# Antibody Fv variants against a polyketide synthase

The target, a polyketide synthase or one domain of it: MTDRTVDVRVSGEDIERWLMERVSYYLETAVGEIDPGVSLAEYGLESVYAFALCGDIEDKLGVTVEPTLVWDVDTVAALTVHLTGLVAELPSA

The starting Fv, with its heavy (H:) and light (L:) chains each numbered sequentially: VH: QVQLVQSGAEVKKPGASVKVSCKASGYTFTSGTMNWVRQAPGQGLEWMGEISAATGVALYDEKFQGRVTMTRDTSISTAYMELSRLRSDDTAVYYCARLSSSVKRSDEYWGQGTTVTVSS VL: DIQMTQSPSFLSASVGDRVTITCRASQSISNALAWYQQKPEKAPKRLIYKASTLQSGVPSRFSGSGSGTEFTLTISSLQPEDFATYYCQQYSSYPYTFGQGTKLEIK

Folding the sequences together gives this model.
């Protein structure tokens, strides 16, 4: 039986991959057309979808975020760093 | 003129590591991602991962997870790919590539390739 | 992972021929498909992206079509310099994947 000491906690790579896929969904744009270092506003992410993304983040990662998060931290790469830090602060199960 | 110049060929034994460099010039290095693609002798192209040059966050294909590390140094416009615990089937040409497919930008540049040979 | 399957694997044709290579995705990739040409011992060269957009500097005899899961690269009048291996690649979702390649030989 595998030792379950491998952390089931989401890694920064997992967070970025997931964010890229969610942003791709909201923008209706292929992941390969989105640069994780470019502002989401430059891609025209509408505010209703920025709010929806905040909800997706809370549901996926089990963290609490301000509804303005995506405006304040508005690249996938910056969001990844921020959210990785929040996940690391979660209590271990 | 945009150039991606890669480090020279490497011969390694199984179990060793290799680190390939890719020096960019002629464009704003931090404006996108750098891709790494390899090709074993007589085989097709295989995407390994990409790194955001601006932030240093990398995404890897799962088959390389745990053995590959992609990094960059923005002060010298250079990306790196390190592959550890080398096996004979890691023998390949390794390419760096800047690729953009957006409607507004269609950048496509490749390094010349770096041959890595893993033999006992 | 999205598997990309090319056909044919090998193709032999004469200068002046119209050549068609197809690429099939295991799930929809919309139009997020590129075509690459690679000559022996050289880096690949992108011919087409977004399924049908010609890369700057690529001859107009190359064209791409398709969306969803079925894609086609066409060379309208084959030239001697078109001897190469051709790859399709999807960039719709991670990991990006290439087809296995089509080797085009000139008769």
């Amino acid at each position: 039986m595998t030792d379950r000491t491998v952390d089931v906690r989401v890694s920064g790579e997992d967070i970025e991959r997931w964010l890229m896929e969610r942003v791709s969904y909201y923008l209706e744009t292929a992941v390969g057309e989105i640069d994780p270092g470019v502002s989401l506003a430059e891609y025209g992410l509408e505010s209703v979808y920025a709010f929806a993304l905040c909800g997706d983040i809370e549901d996926k990662l089990g963290v609490t975020v301000e509804p303005t998060l995506v405006w304040d931290v508005d690249t996938v790469a910056a969001l990844t760093v921020h959210l990785t830090g929040l996940v690391a602060e979660l209590p271990s199960a | 003129q945009v150039q991606l110049v890669q480090s020279g060929a490497e011969v390694k034994k199984p179990g060793a590591s290799v680190k390939v460099s890719c020096k960019a010039s002629g464009y704003t290095f931090t404006s996108g991602t750098m891709n790494w693609v390899r090709q074993a002798p007589g085989q097709g192209l295989e995407w390994m991962g990409e790194i955001s040059a601006a932030t240093g966050v990398a995404l890897y294909d799962e088959k390389f997870q745990g053995r590959v590390t992609m990094t960059r140094d923005t002060s010298i416009s250079t990306a790196y790919m390190e592959l550890s615990r080398l096996r004979s089937d890691d023998t390949a040409v390794y390419y760096c590539a800047r690729l953009s497919s957006s409607v507004k930008r269609s950048d496509e540049y490749w390094g010349q390739g770096t041959t890595v040979t893993v033999s006992s | 992972d999205i598997q990309m399957t090319q056909s044919p694997s090998f193709l032999s044709a004469s200068v002046g021929d119209r050549v068609t290579i197809t690429c099939r995705a295991s799930q929809s990739i919309s139009n997020a498909l590129a075509w690459y040409q690679q000559k022996p011992e050289k880096a690949p060269k992108r011919l087409i992206y977004k399924a049908s957009t010609l890369q700057s500097g690529v001859p107009s005899r190359f064209s791409g079509s398709g969306s969803g899961t079925e894609f086609t690269l066409t060379i309208s009048s084959l030239q001697p310099e078109d001897f190469a291996t051709y790859y399709c690649q999807q960039y719709s979702s991670y990991p990006y994947t290439f087809g296995q390649g089509t080797k085009l030989e000139i008769k």

All structures and binding outcomes here are computational predictions, not measurements.

1. What happens to binding if we go with H:S101R/L:Y94D? It is predicted to get far weaker, so the starting design remains the incumbent. In CDR-L3, L:Tyr94 lies against target Arg17, Met20 and Val31, while H:Ser101 in CDR-H3 only grazes target Glu33. The variant has no reliably modelled binding position, so we cannot inspect its contacts. Trading an aromatic ring for a short acid plausibly costs packing, but either mutation could be responsible.

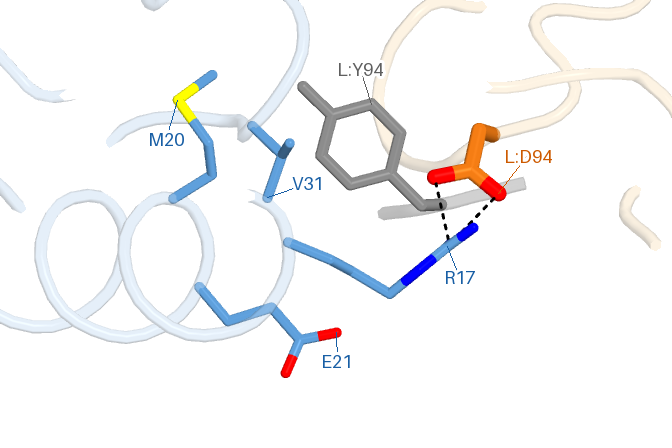
L:Y94D beside target Arg17, Met20, Glu21 and Val31, with the old side chain in gray, the new one in orange and target residues in blue. Throughout, dashed lines are the polar contacts of just the one model drawn; the description keeps to bonds found in a majority of the models.

2. True or false: H:S31D/L:S92M strengthens binding to the target? True, predicted binding improves, and both mutations enter the incumbent. In CDR-H1, H:Ser31 only brushes target Asp35, whereas H:Asp31 rests against target Val38 and makes a backbone-to-backbone hydrogen bond with Gly37. In CDR-L3, L:Met92 keeps serine's backbone bond to target Val31 and adds nonpolar contact with Ala30. Elsewhere, target Asp35 gains a salt bridge from H:Arg98 and a hydrogen bond from H:Ser100, and L:Tyr91 reaches target Ala30. The pair seems to seat the Fv better along the target's loops, though we cannot divide the credit.

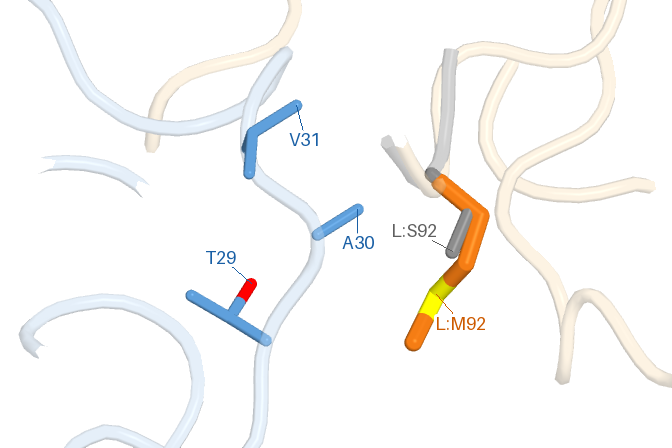
L:S92M beside target Thr29, Ala30 and Val31.

3. How would you rate H:D31W/H:S101E? Harmful, by the prediction, and the incumbent stays. H:Trp31 finds no stable contact, giving up the hold on target Gly37 and Val38, and the hydrogen bond from H:Ser100 to target Asp35 goes too. Like serine, H:Glu101 only skims target Gly32 and Glu33, but it brings a negative charge near that glutamate. Both lost contacts and repulsion may contribute.

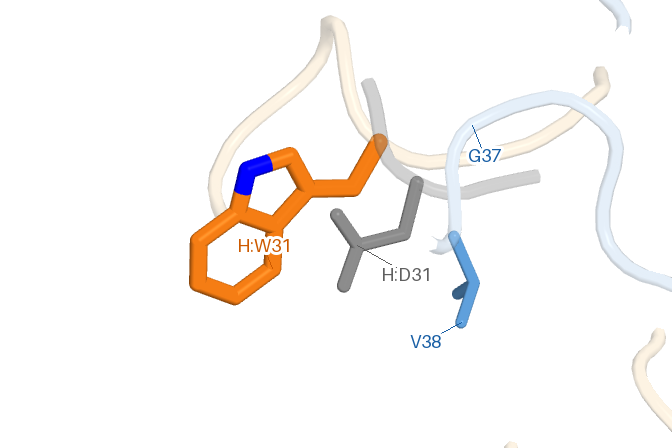
H:D31W beside target Gly37 and Val38.

4. What does H:T55V do to binding? Nothing really; predicted binding is roughly unchanged, and we keep threonine. The two side chains have similar branched shapes, and from CDR-H2 both lean on Ala77 and Val81 in a target helix. Other contacts shuffle: H:Arg105 replaces H:Arg98 as the partner of target Asp35, H:Val57 reaches target Thr80, H:Asp31 loses its contacts, and H:Glu50 nears the like-charged target Glu16. Gains and losses may simply cancel.

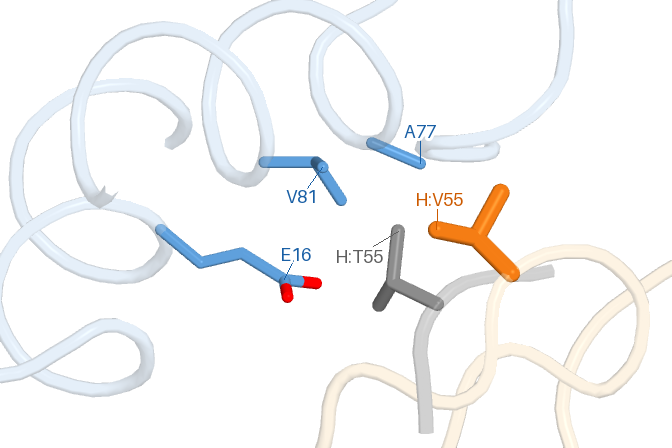
H:T55V beside target Glu16, Ala77 and Val81.

5. True or false: L:Y91S/L:Y94L tightens binding? False; computed binding gets weaker, and neither mutation is kept. In CDR-L3, L:Tyr91 covers target Ala30, Gly32 and Glu33, whereas serine retains only the backbone hydrogen bond to Gly32. L:Leu94 still meets target Arg17 and Val31, as tyrosine does. The missing ring at L:91 is a reasonable suspect, but it is not tested alone, and H:Asp31 also loses its contacts.

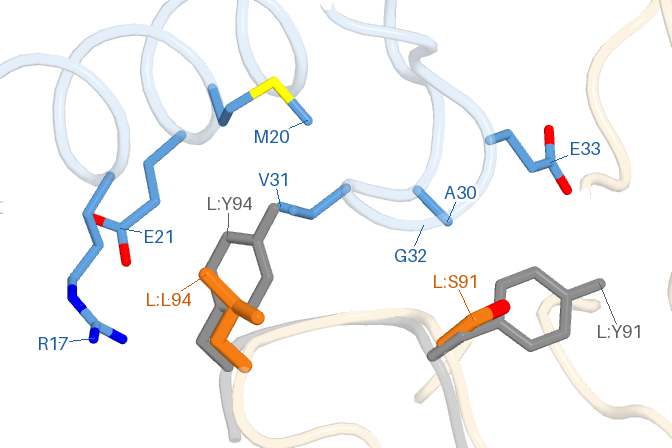
L:Y91S/L:Y94L beside target Arg17, Met20, Glu21, Ala30, Val31, Gly32 and Glu33.

6. How does H:T33S rate as a modification? Harmful to predicted binding, so the incumbent stands. H:Thr33 in CDR-H1 sits against target Pro36, which serine hardly reaches. Threonine's extra methyl group probably supplies useful nonpolar contact with the proline ring, and a new hydrogen bond from H:Thr55 to target Glu16 does not make up the difference.

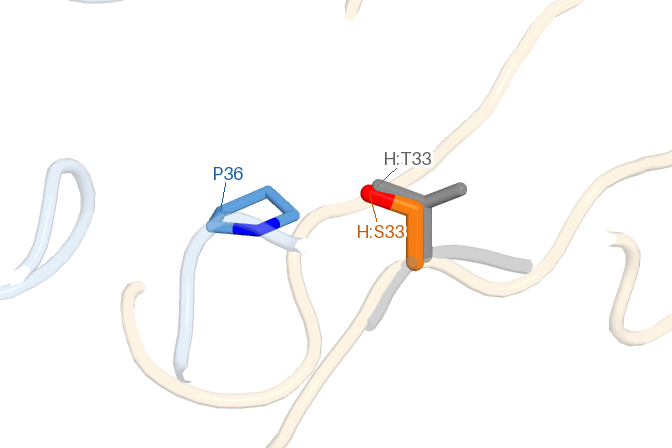
H:T33S beside target Pro36.

7. What happens if we go with H:L59M? Modelled binding improves, and this variant becomes the incumbent. In CDR-H2, leucine contacts target Glu13 and Arg17, while methionine contacts Glu16 and Arg17 on the same helix. H:Ser52 and H:Thr55 both gain hydrogen bonds to target Glu16, although H:Thr55 leaves target Val81. The flexible, unbranched methionine may let the loop settle where those two hydroxyls can reach the carboxylate.

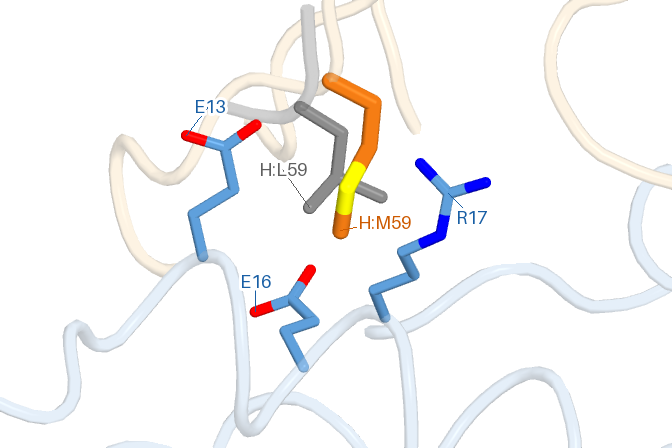
H:L59M beside target Glu13, Glu16 and Arg17.

8. True or false: H:S101D strengthens binding? False; it is predicted to get much weaker, and serine stays. Either residue makes only glancing contact with target Gly32 and Glu33. With aspartate, however, H:Arg105 loses both its packing against target Val38 and its salt bridge to Glu42. A charged group here, close to acidic target residues, may unsettle the way CDR-H3 sits.

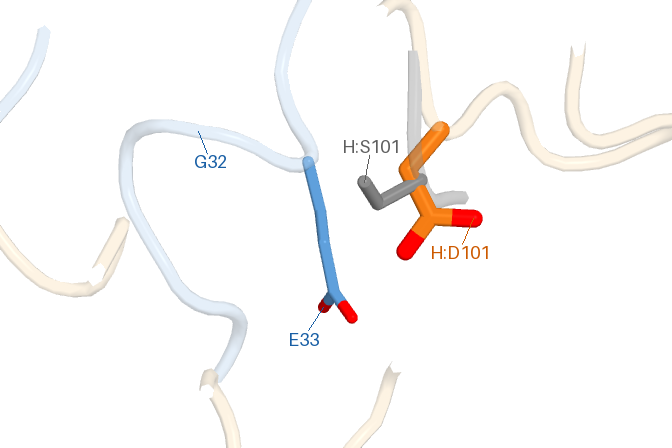
H:S101D beside target Gly32 and Glu33.

9. How would you rate H:S101R/L:Y91L? Very harmful, the prediction says, so we keep the incumbent. H:Arg101 makes more contact than serine, pressing on target Gly32 and Glu33 and forming a backbone hydrogen bond with Tyr43. L:Leu91 holds on to target Gly32 but lacks tyrosine's reach to Ala30 and Glu33. Despite some gains around CDR-H2, H:Asp31 loses its contacts and H:Ser52 its bond to target Glu16. Arginine's bulk, the lost ring or both may shift the Fv unfavorably.

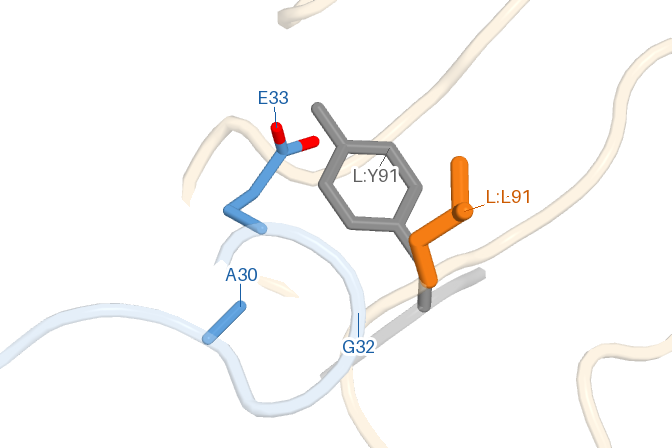
L:Y91L beside target Ala30, Gly32 and Glu33.

10. What happens with H:S101E on its own? Predicted binding gets weaker, and the mutation is dropped. Glutamate, like serine, scarcely meets target Gly32 and Glu33, so the contacts do not explain the loss. Repulsion from target Glu33 would fit both acids tried here. Since the arginine variants also fare poorly, albeit with second mutations, the cautious inference is that H:101 suits a small, neutral residue.

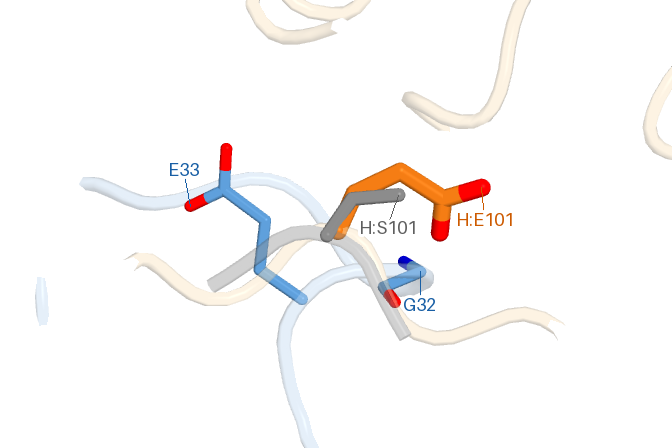
H:S101E beside target Gly32 and Glu33.

11. True or false: L:Y91W improves binding? False; computed binding falls sharply, and tyrosine stays. Tryptophan preserves the backbone bond and packing at target Gly32 but loses Ala30 and Glu33, even as L:Lys50 gains packing on that glutamate. Serine and leucine give up the same two contacts. This suggests that tyrosine's particular shape matters, and that being aromatic is not enough.

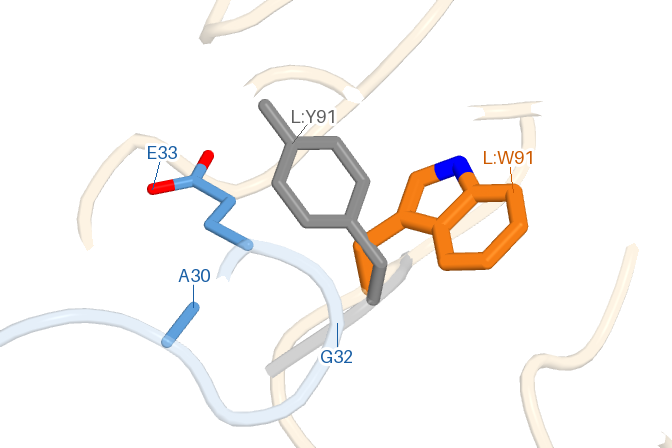
L:Y91W beside target Ala30, Gly32 and Glu33.

12. What rating would you give L:K50Y? Harmful, as modelled, and the incumbent is unchanged. L:Lys50 in CDR-L2 forms a salt bridge with target Glu33. Tyrosine can lie against that glutamate but cannot balance its charge, so the ion pair appears to be worth more than the packing that replaces it.

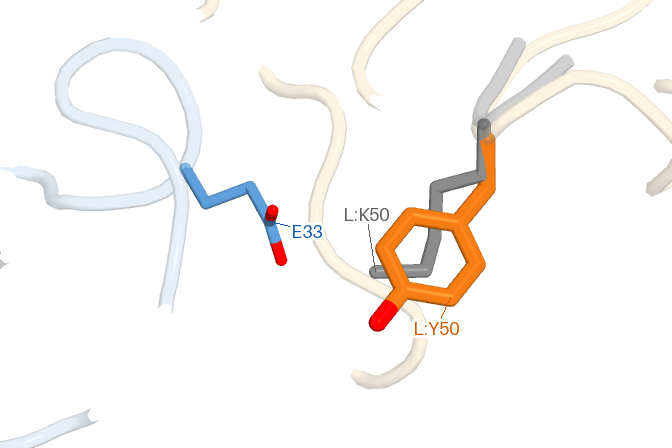
L:K50Y beside target Glu33.

13. What becomes of binding with H:V57F? It is predicted to improve, and phenylalanine joins the incumbent. Valine in CDR-H2 touches target Gly12, Glu13 and Glu16. Phenylalanine keeps the first two and extends to target Thr80, while H:Thr55 takes up packing against target Glu16. Glycine leaves a helix surface open, and a flat ring probably covers that patch well while spanning to a second helix.

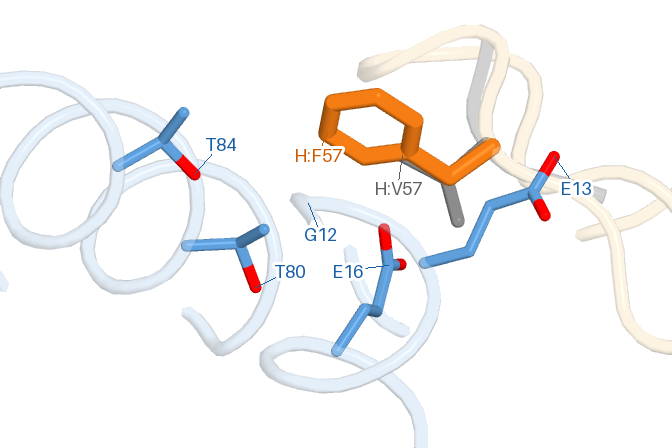
H:V57F beside target Gly12, Glu13, Glu16, Thr80 and Thr84.

14. True or false: L:M92L/L:Y94F strengthens binding? False; predicted binding is far weaker, and neither mutation goes forward. L:Leu92 keeps the contact with target Ala30 and the backbone bond to Val31, and L:Phe94 still lies against target Arg17 and Val31. These contacts leave the drop unexplained. Methionine's flexibility or tyrosine's hydroxyl could matter, but this pair cannot tell us which.

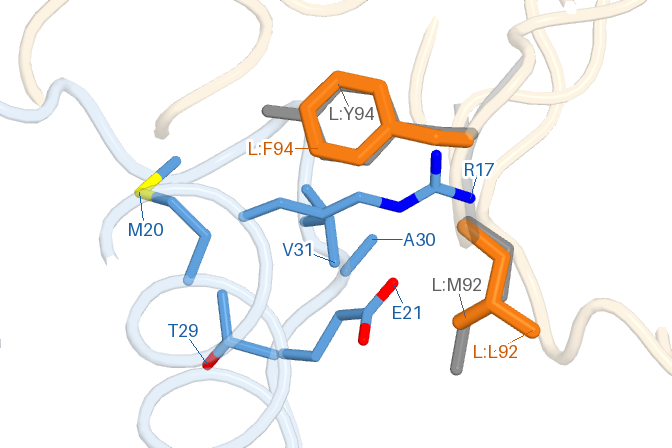
L:M92L/L:Y94F beside target Arg17, Met20, Glu21, Thr29, Ala30 and Val31.

15. How would you rate H:M59E? Harmful to computed binding, so methionine stays. Glutamate keeps the packing against target Arg17 and even adds a salt bridge to it, so the contacts alone would mislead us. Target Glu13 and Glu16 lie on the same helix, and their repulsion, or the cost of stripping water from a carboxylate, may outweigh the new pairing.

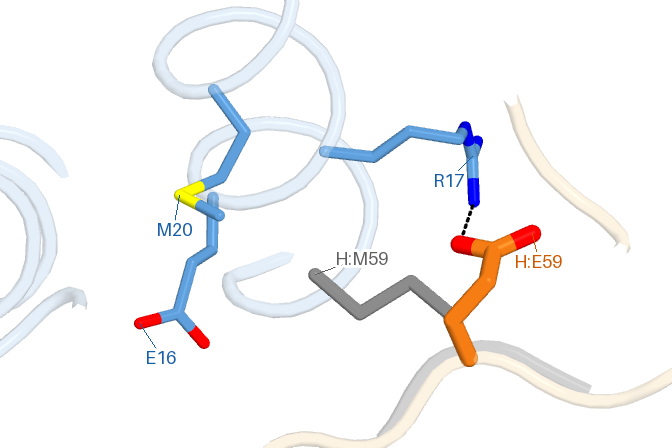
H:M59E beside target Glu16, Arg17 and Met20.

16. What happens if we go with H:G32Y? Very little; predicted binding is about the same, and the incumbent keeps glycine. H:Gly32 in CDR-H1 is only at the fringe of target Asp35 and Pro36, whereas tyrosine rests on Asp35. That aspartate gains a hydrogen bond from H:Ser100 but loses its salt bridge with H:Arg98, and H:Thr55 picks up target Thr80. The exchange seems to come out even.

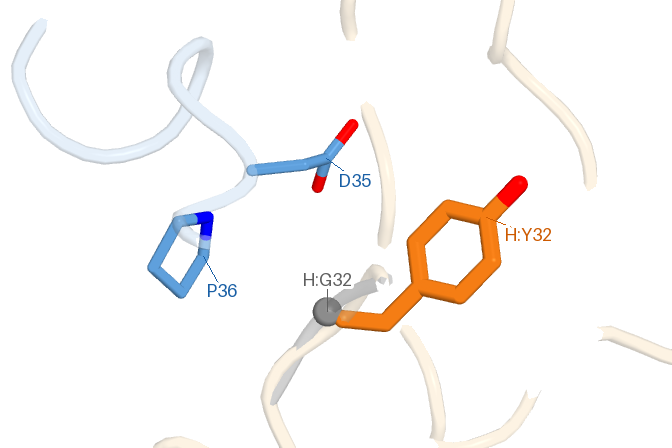
H:G32Y beside target Asp35 and Pro36.

The best design overall is variant 13, which carries H:S31D/H:V57F/H:L59M/L:S92M and has a confidently modelled interface. It is predicted to bind far better than the start.

Its sequence: VH: QVQLVQSGAEVKKPGASVKVSCKASGYTFTDGTMNWVRQAPGQGLEWMGEISAATGFAMYDEKFQGRVTMTRDTSISTAYMELSRLRSDDTAVYYCARLSSSVKRSDEYWGQGTTVTVSS VL: DIQMTQSPSFLSASVGDRVTITCRASQSISNALAWYQQKPEKAPKRLIYKASTLQSGVPSRFSGSGSGTEFTLTISSLQPEDFATYYCQQYMSYPYTFGQGTKLEIK

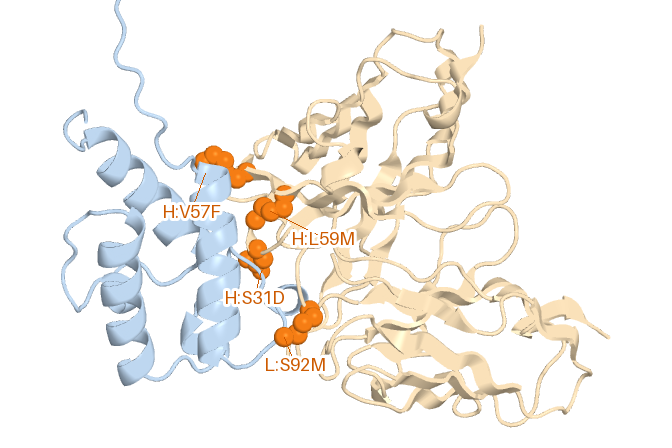
The whole final complex, with the target in pale blue, the binder in pale orange and side chains that differ from the start as orange spheres.

So what does this target want from a binder? Along target Ala30 to Glu33, the predictions favor backbone hydrogen bonds supported by well-fitted side chains: tyrosine at L:91, methionine at L:92 and a positive lysine at L:50. L:Tyr94 and L:Tyr96 complete the packing around target Val31. Along target Asp35 to Glu42, they favor a methyl-bearing threonine at H:33 against the proline, with H:Asp31 pairing through its backbone and H:Arg98 and H:Arg105 meeting the acids. The evidence for H:31, L:92 and L:94 comes only from paired mutations.

Against the target's helices, the predictions favor an aromatic ring at H:57 and a flexible, nonpolar methionine at H:59, with the hydroxyls of H:Ser52 and H:Thr55 bonding to target Glu16. Valine at H:55 and tyrosine at H:32 are tolerated where tried, without predicted gain. The predictions argue against acids at H:59 or H:101, trimming H:Thr33, removing the charge of L:Lys50 and replacing L:Tyr91. They also urge caution over even conservative changes to L:Met92 and L:Tyr94 together.